# Reshaping a minibinder against a Roadblock/LAMTOR2 domain protein

The target, a Roadblock/LAMTOR2 domain-containing protein from Pseudomonadota: MAVLSQLPEAVRVLAQVEADKLLADIFSLQAVVIASEDGFDVASAARDGIDPSRIAAMASSIAAISSVVSQEAHLGRSRSVTIDTDAGFAVVFTVRRSDVQLVINIVAGPDVLIGEVMYRAGQLARLLAQS

The starting binder, 64 residues long: SLVMTPPEREVYDIKYEILDSFFYALGRAKGMSDDEAREYGDDNARRMAEDAIRAHQARRAAAQ

The two are predicted to dock like this:
Amino acid sequence: MAVLSQLPEAVRVLAQVEADKLLADIFSLQAVVIASEDGFDVASAARDGIDPSRIAAMASSIAAISSVVSQEAHLGRSRSVTIDTDAGFAVVFTVRRSDVQLVINIVAGPDVLIGEVMYRAGQLARLLAQS
Amino acid sequence: SLVMTPPEREVYDIKYEILDSFFYALGRAKGMSDDEAREYGDDNARRMAEDAIRAHQARRAAAQ
Repeated sequence: MAVLSQLPEAVRVLAQVEADKLLADIFSLQAVVIASEDGFDVASAARDGIDPSRIAAMASSIAAISSVVSQEAHLGRSRSVTIDTDAGFAVVFTVRRSDVQLVINIVAGPDVLIGEVMYRAGQLARLLAQS
Repeated sequence: SLVMTPPEREVYDIKYEILDSFFYALGRAKGMSDDEAREYGDDNARRMAEDAIRAHQARRAAAQ
């Protein structure tokens, strides 16, 4: 067995419980997808017709882009990206861990309070970083 | 070189397309010629997408 950094199973289970809870707590959310920075989903909760695997790959790429932009603009560490659209919001939030860095992606409808989503995403990010 | 399963290829393709477009635009903004920016985009996108797949494969191998 190779000695490699891996996401502990307990953290994966916690991520799934929390993704399910978040989707249930905020009615207008359409998907909560937690992925590795590599672009593979770790946990997901989503309404029908949403493909968590594609969301994970896109969110990881958006997170990487935000890091490059932050470095180019001398802004320091990138924490999140918010995409505000006519039909709702997508939020990509980073999770810093020593083993596997994660990305939280939340898709929400237009009636969501974006401040609540940002607060809950940040809270989840801190929880997963400390687990 | 890098052997990928169909799900891994899908992730690679999504990441490559997004990153290639971004780094091309970044290269142009930094003053590169069209040819230089195309190479800059391709080089960065390929490296980053391949690195992601290799990391994923290594984690799966360790989990077995």

The target site includes a largely hydrophobic helical face running from Arg54 to Glu72, a loop carrying Glu37, Asp38 and Phe40, and the N-terminal segment. The binder lays its first helix along the helical face and its second beside the loop.

All structures and outcomes here come from computational prediction, and none was measured. Each variant makes substitutions in the running best, initially the starting binder.

## Isoleucine 18 to valine, lysine 30 to glutamate

In the first helix, Ile18 rests on target Met58 and Ser61, while Lys30 forms a salt bridge with target Glu72. How would these substitutions change engagement?

They weaken predicted engagement. The shorter Val18 loses target Met58, and Glu30 puts a negative charge beside target Glu72. Either could be responsible.

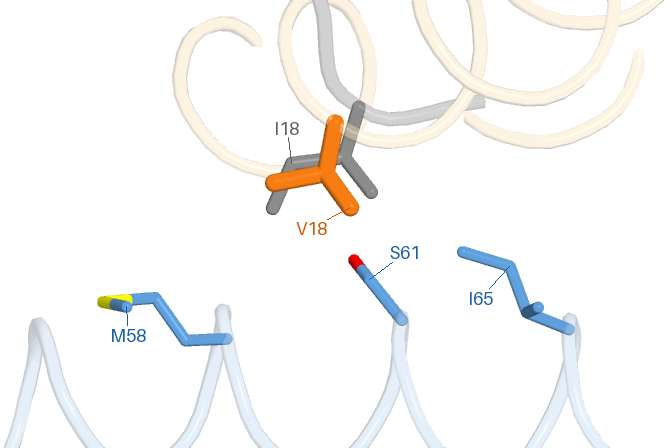
Isoleucine 18 to valine near target Met58, Ser61 and Ile65, with the old side chain gray, the new orange and target residues blue. The close-ups each come from a single predicted structure, whose polar contacts are dashed; the discussion ignores those that don't recur across predictions.

## Leucine 19 to tyrosine

Leu19, in the first helix, only grazes target Ser61 and Ile65. What verdict would you give tyrosine?

Favourable; predicted binding goes up, and this becomes the running best. Tyr19 lies against target Ser61, Ala64 and Ile65, while binder Lys15 gains a hydrogen bond to that serine. The ring probably covers surface that leucine hardly reaches.

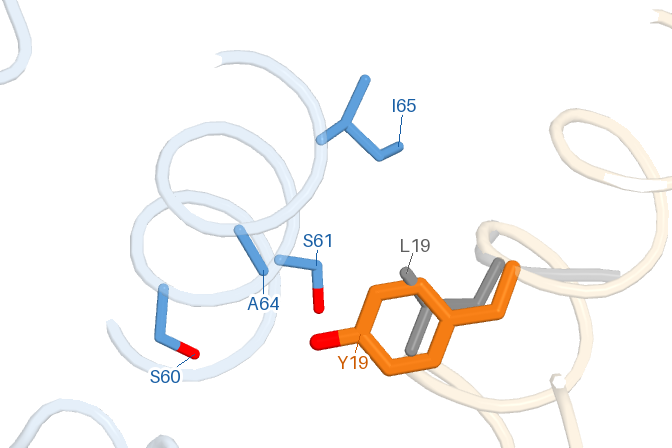
Leucine 19 to tyrosine, with target Ser61, Ala64 and Ile65.

## Arginine 59 to methionine

Arg59, ending the second helix, pairs with target Asp38 and touches target Val100. Does methionine undermine what the running best does well?

Yes, it undermines predicted binding. Met59 keeps the valine contact but cannot form the salt bridge, and binder Ile14 loses target Met58. Leaving the aspartate without this positive partner is the likely cost.

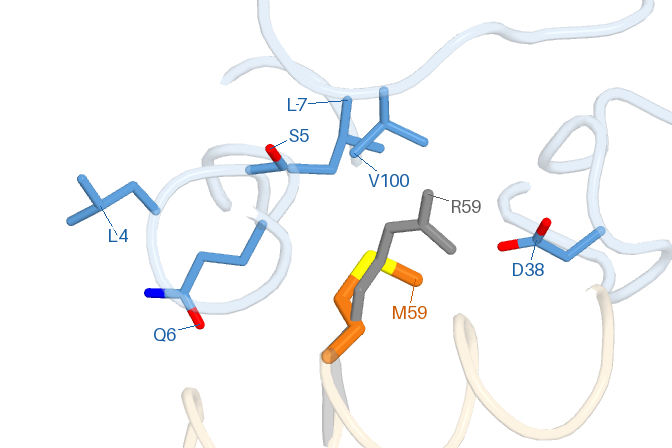
Arginine 59 to methionine, with target Asp38 and Val100.

## Aspartate 43 to threonine

Asp43, in the second helix, has no lasting target contact. How does this variant bind compared with the running best?

About equally in the prediction, so it is set aside. Thr43 also stays off the interface, which probably explains the result, although binder Arg59 gains a hydrogen bond to the backbone of target Ser5.

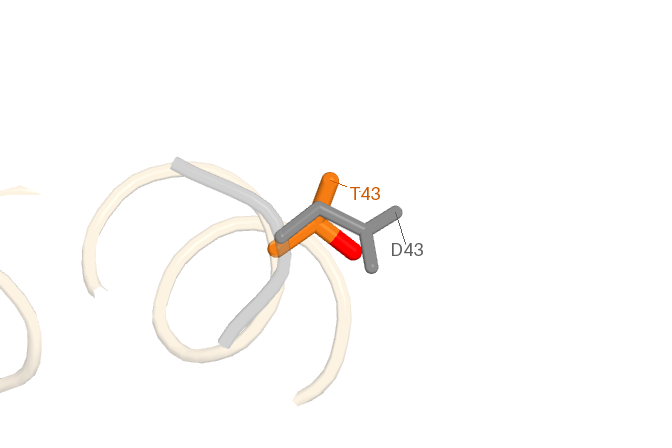
Aspartate 43 to threonine, with no target residue near enough to draw.

## Tyrosine 40 to methionine, arginine 59 to methionine

Tyr40 lies off the interface in the second helix, while Arg59 meets target Asp38 and Val100. How would these methionines change engagement?

They weaken modelled engagement. Met40 finds no partner, and Met59 keeps only the valine contact. The lost salt bridge again seems the simplest explanation.

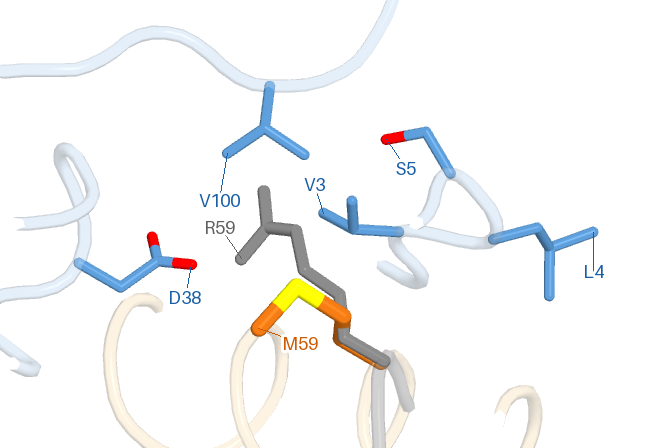
Arginine 59 to methionine, with target Leu4, Asp38 and Val100.

## Glutamate 8 to lysine

Glu8, early in the first helix, leans on target Phe40. What verdict would you give this charge reversal?

Strongly unfavourable; predicted binding falls steeply. Lys8 still touches the same ring, so the contacts do not explain the drop.

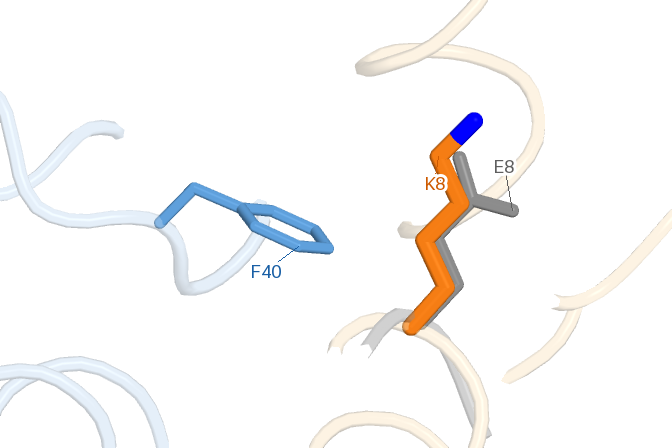
Glutamate 8 to lysine, with target Phe40.

## Isoleucine 14 to arginine, isoleucine 18 to alanine, alanine 55 to proline

Ile14 covers target Arg54, Ala57 and Met58, and Ile18 meets target Met58 and Ser61. In the second helix, Ala55 brushes target Leu4 and Asp38. Do these substitutions undermine the running best?

Yes, severely in the prediction, which cannot place the binder reliably. Arginine brings charge to a hydrophobic contact beside a target arginine, alanine removes bulk, and proline disrupts helices. Any could contribute.

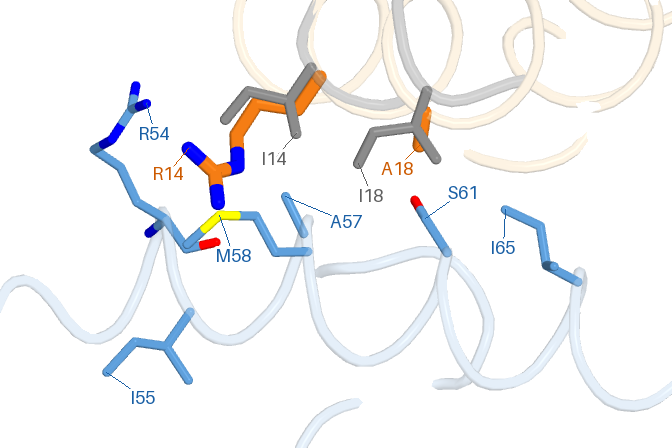
Isoleucine 14 to arginine and isoleucine 18 to alanine, overlaid on the earlier pose, with target Arg54, Ala57, Met58 and Ser61.

## Valine 3 to proline, alanine 55 to arginine, arginine 59 to methionine

Val3 sits in a loop off the interface, Ala55 skims target Leu4 and Asp38, and Arg59 meets target Asp38 and Val100. How does this variant compare with the running best?

It is predicted to bind about as well and is not kept. Pro3 makes no lasting contact, Met59 retains the valine, and Arg55 takes over the salt bridge to target Asp38, plausibly offsetting the loss of Arg59.

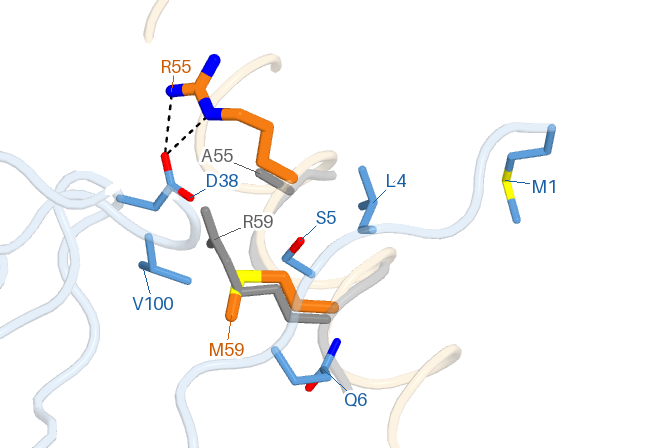
Alanine 55 to arginine and arginine 59 to methionine, with target Asp38 and Val100.

## Alanine 29 to glycine, aspartate 51 to asparagine, alanine 55 to arginine

Ala29 and Asp51, in the first and second helices respectively, lack steady target contacts, and Ala55 just reaches target Leu4 and Asp38. How would these substitutions change engagement?

They strengthen predicted engagement, and all are carried forward. Arg55 lies against both target residues and forms a salt bridge with the aspartate, while binder Arg59 gains a hydrogen bond to the backbone of target Ser5. Gly29 and Asn51 stay off the interface, so Arg55 is the likeliest contributor, though it is not tested alone.

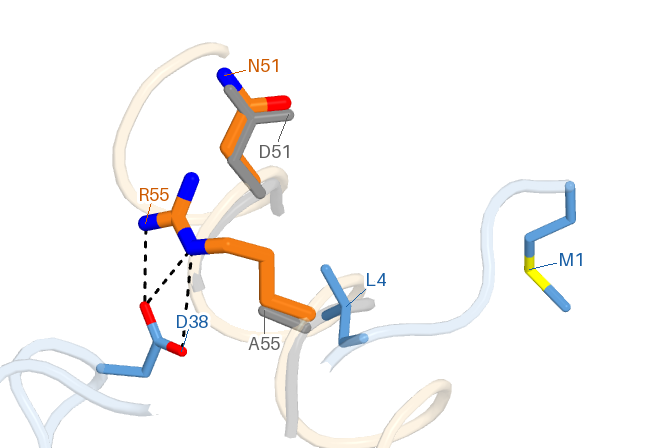
Alanine 55 to arginine and aspartate 51 to asparagine, with target Leu4 and Asp38.

## Arginine 59 to methionine, alanine 62 to threonine

Arg59 now contacts target Leu4, Ser5, Gln6, Asp38 and Val100. Ala62, in the binder's tail, grazes target Val3 and Gln6. What verdict would you give this pair?

Favourable; computed binding rises, and both join the running best. Met59 hydrogen-bonds through its backbone to target Ser5 and rests against target Gln6 and Val100, while Thr62 has no steady contact. Binder Arg55 leaves target Leu4 and adds a salt bridge to target Glu37. Methionine may suit this position once Arg55 serves the acidic loop, although Thr62 could also matter.

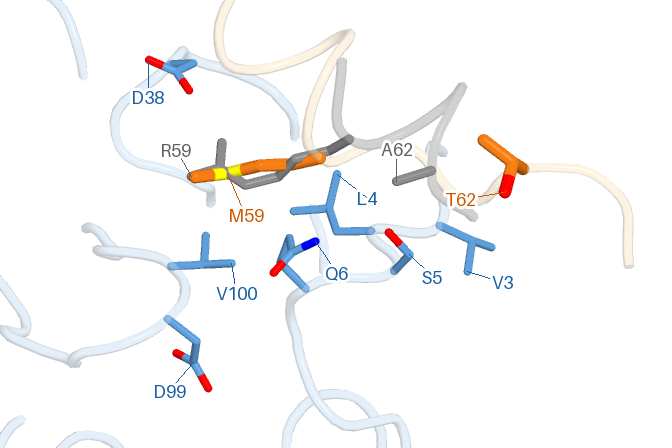
Arginine 59 to methionine and alanine 62 to threonine, with target Ser5, Gln6, Asp38 and Val100.

## Lysine 15 to histidine, methionine 59 to aspartate

Lys15, in the first helix, touches target Asp38 and hydrogen-bonds to target Ser60 and Ser61. Met59 meets target Ser5, Gln6 and Val100. Does replacing them undermine the running best?

Yes, predicted binding suffers greatly. His15 hydrogen-bonds to target Ser61 and the Asp38 backbone, and Asp59 bonds to the target's N-terminal segment but loses its Val100. Removing positive charge and adding negative charge near an acidic loop probably outweighs those bonds.

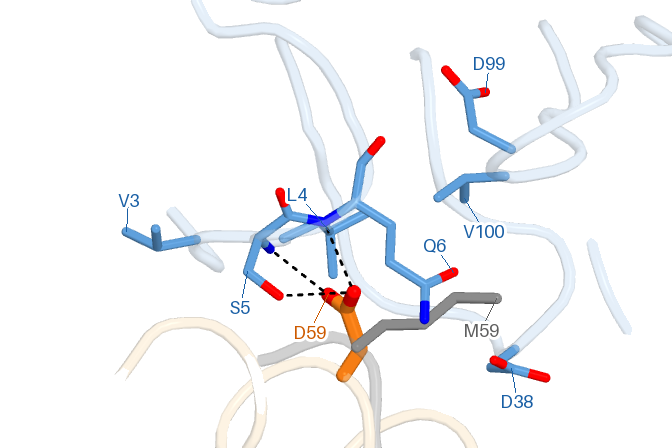
Methionine 59 to aspartate, with target Ser5, Asp38, Asp99 and Val100.

## Aspartate 43 to threonine, revisited

Asp43 remains off the interface. How does this variant compare with the present running best?

Expected binding is about the same, presumably because Thr43 holds nothing on the target either. Aspartate stays.

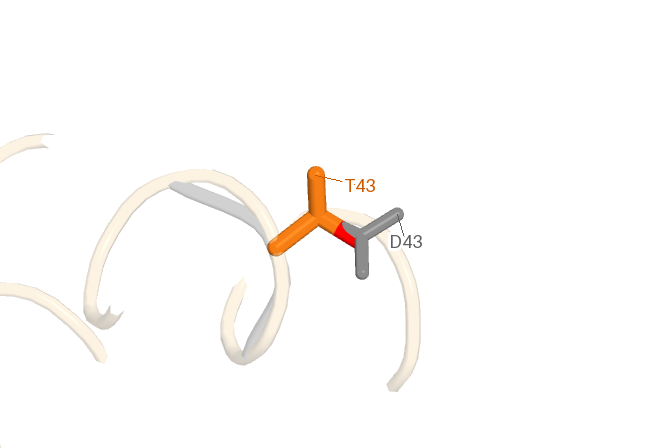
Aspartate 43 to threonine, with no target residue in drawing range.

## Isoleucine 18 to leucine, phenylalanine 22 to leucine, alanine 61 to lysine

Ile18 meets target Met58 and Ser61, and Phe22, a turn along, spans target Ile65, Val68 and Val69. In the tail, Ala61 pairs backbones with target Val3. How would these substitutions change engagement?

They weaken computed engagement. Leu18 only skims the surface, Leu22 loses target Val69, and binder Ile14 loses target Arg54. Lys61 adds contact with target Leu4 and Ser5, apparently too little to offset looser helix packing.

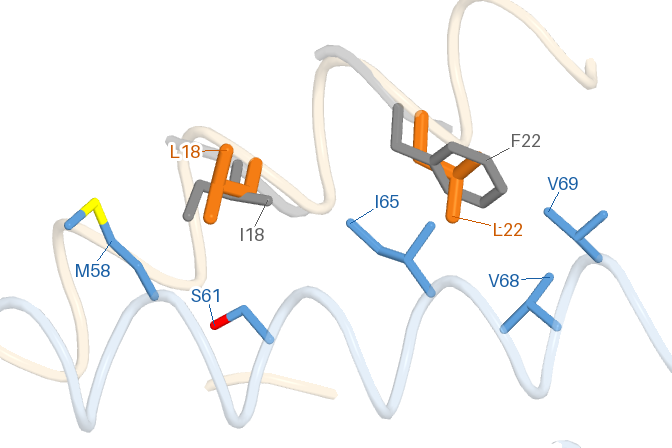
Isoleucine 18 to leucine and phenylalanine 22 to leucine, with target Met58, Ile65 and Val69.

## Arginine 55 to glutamate, arginine 60 to leucine

Arg55 bridges to target Glu37 and Asp38, while Arg60, in the tail, brushes target Val3, Leu4 and Ser5. What verdict would you give this variant?

Unfavourable; predicted binding goes down. Leu60 settles against target Ala2, Val3 and Leu4, but Glu55 hardly reaches the acidic loop. Trading salt bridges for like charge probably dominates.

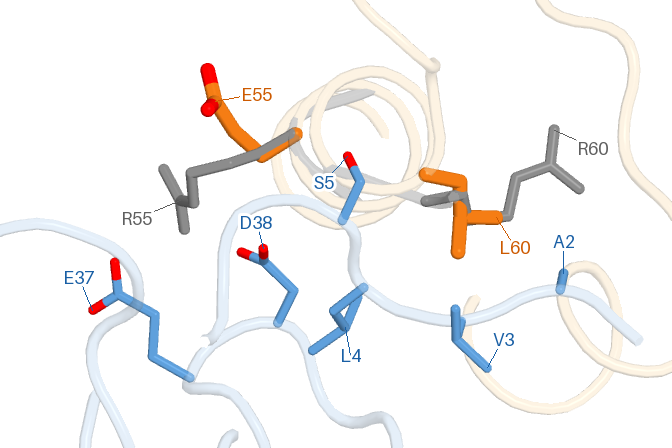
Arginine 55 to glutamate and arginine 60 to leucine, with target Val3, Leu4, Glu37 and Asp38.

## Valine 11 to phenylalanine, isoleucine 14 to arginine, methionine 59 to proline

In the first helix, Val11 nestles against target Phe40 and Ala57, and Ile14 against target Arg54, Ala57 and Met58. Met59 holds target Ser5, Gln6 and Val100. Do these substitutions undermine the running best?

Yes, the prediction is far poorer, with no dependable bound arrangement. Phe11 may crowd the interface, Arg14 may bury charge, and Pro59 lacks a backbone hydrogen-bond donor. Their effects cannot be separated.

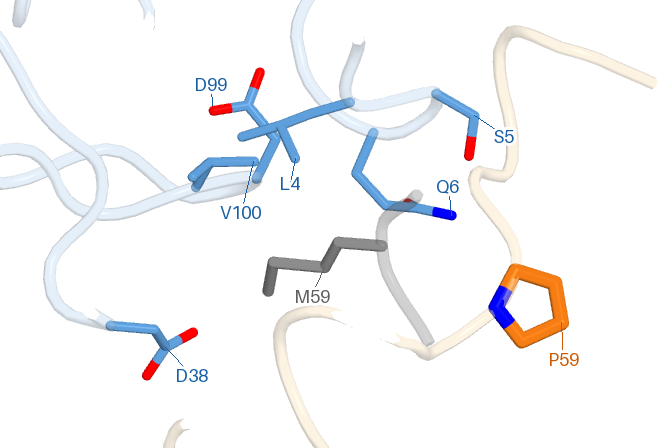
Methionine 59 to proline, overlaid on the earlier pose, with target Ser5, Gln6 and Val100.

## Phenylalanine 23 to leucine, arginine 55 to asparagine

Phe23, in the first helix, touches target Val68, and Arg55 pairs with target Glu37 and Asp38. How does this variant bind compared with the running best?

More weakly, as modelled. Leu23 loses its contact, and Asn55 offers a hydrogen bond to target Asp38 in place of the salt bridges. Either loss may count, despite binder Val11 gaining target Gly39.

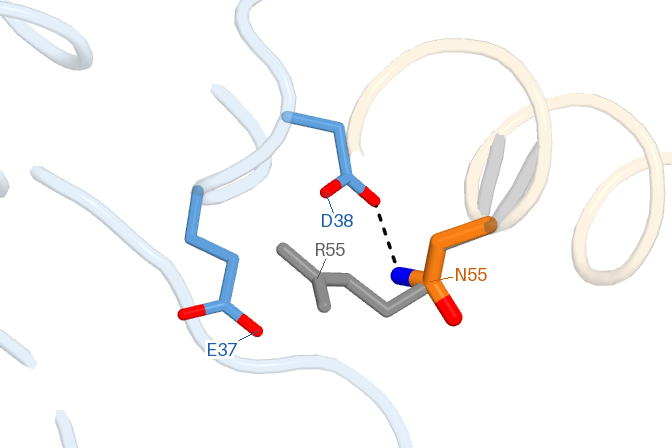
Arginine 55 to asparagine, with target Glu37 and Asp38.

## Isoleucine 18 to valine, phenylalanine 22 to methionine

Ile18 covers target Met58 and Ser61, and Phe22 covers target Ile65, Val68 and Val69. How would this pair change engagement?

It greatly weakens predicted engagement. Val18 loses target Met58, and Met22 loses target Val69. Both remain hydrophobic, suggesting that size and shape matter here too.

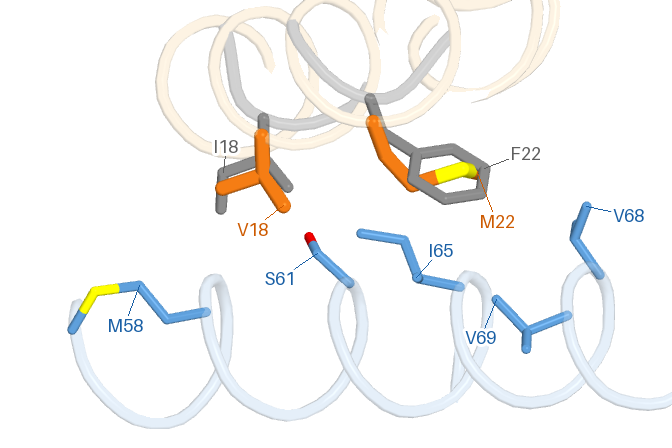
Isoleucine 18 to valine and phenylalanine 22 to methionine, with target Met58, Ile65 and Val69.

## Methionine 59 to histidine, alanine 61 to histidine

Met59 engages target Ser5, Gln6 and Val100, and Ala61 pairs with target Val3. What verdict would you give these histidines?

Neutral; predicted binding is roughly flat, and the running best stands. His59 keeps methionine's contacts and adds a backbone hydrogen bond with target Gln6, while His61 loses target Val3. Gain and loss may cancel.

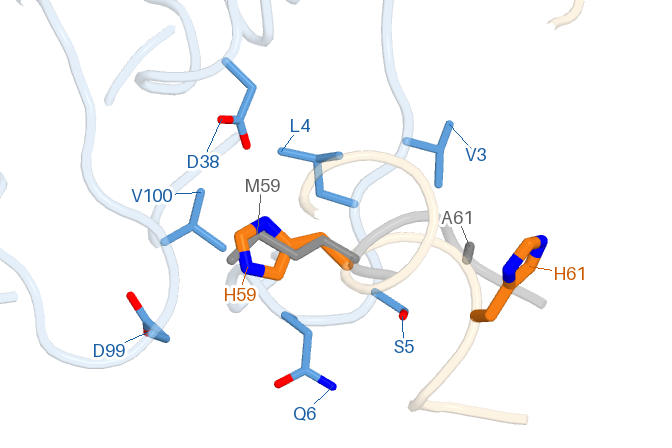
Methionine 59 to histidine and alanine 61 to histidine, with target Val3, Ser5, Gln6 and Val100.

## What does this target want from a binder?

The best design overall: SLVMTPPEREVYDIKYEIYDSFFYALGRGKGMSDDEAREYGDDNARRMAENAIRRHQAMRATAQ

It carries Tyr19, Gly29, Asn51, Arg55, Met59 and Thr62, and is predicted to bind far better than the start, with a confidently modelled interface.

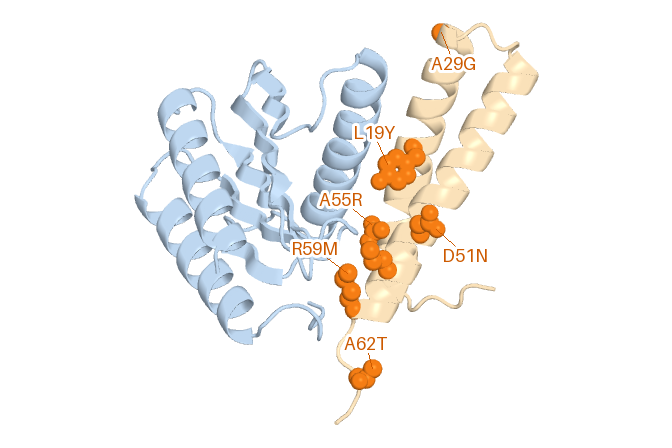
The final complex, with the target pale blue, the binder pale orange and side chains that differ from the start as orange spheres.

The predictions favor close hydrophobic packing from the binder's first helix: branched Val11, Ile14 and Ile18, followed by aromatic Tyr19, Phe22 and Phe23. They also favor keeping binder Glu8, for reasons the contacts leave open, and Lys30 opposite target Glu72.

Near the target's acidic loop they favor positive charge, supplied by binder Lys15 and Arg55. With Arg55 present, binder position 59 can be uncharged, resting on target Val100 while its backbone and that of binder Ala61 pair with the target's N-terminal segment.

They disfavor acidic residues at binder positions 55 and 59, smaller or reshaped side chains at 18, 22 and 23, arginine at 14 and proline in the second helix, although these warnings all come from variants that combine substitutions.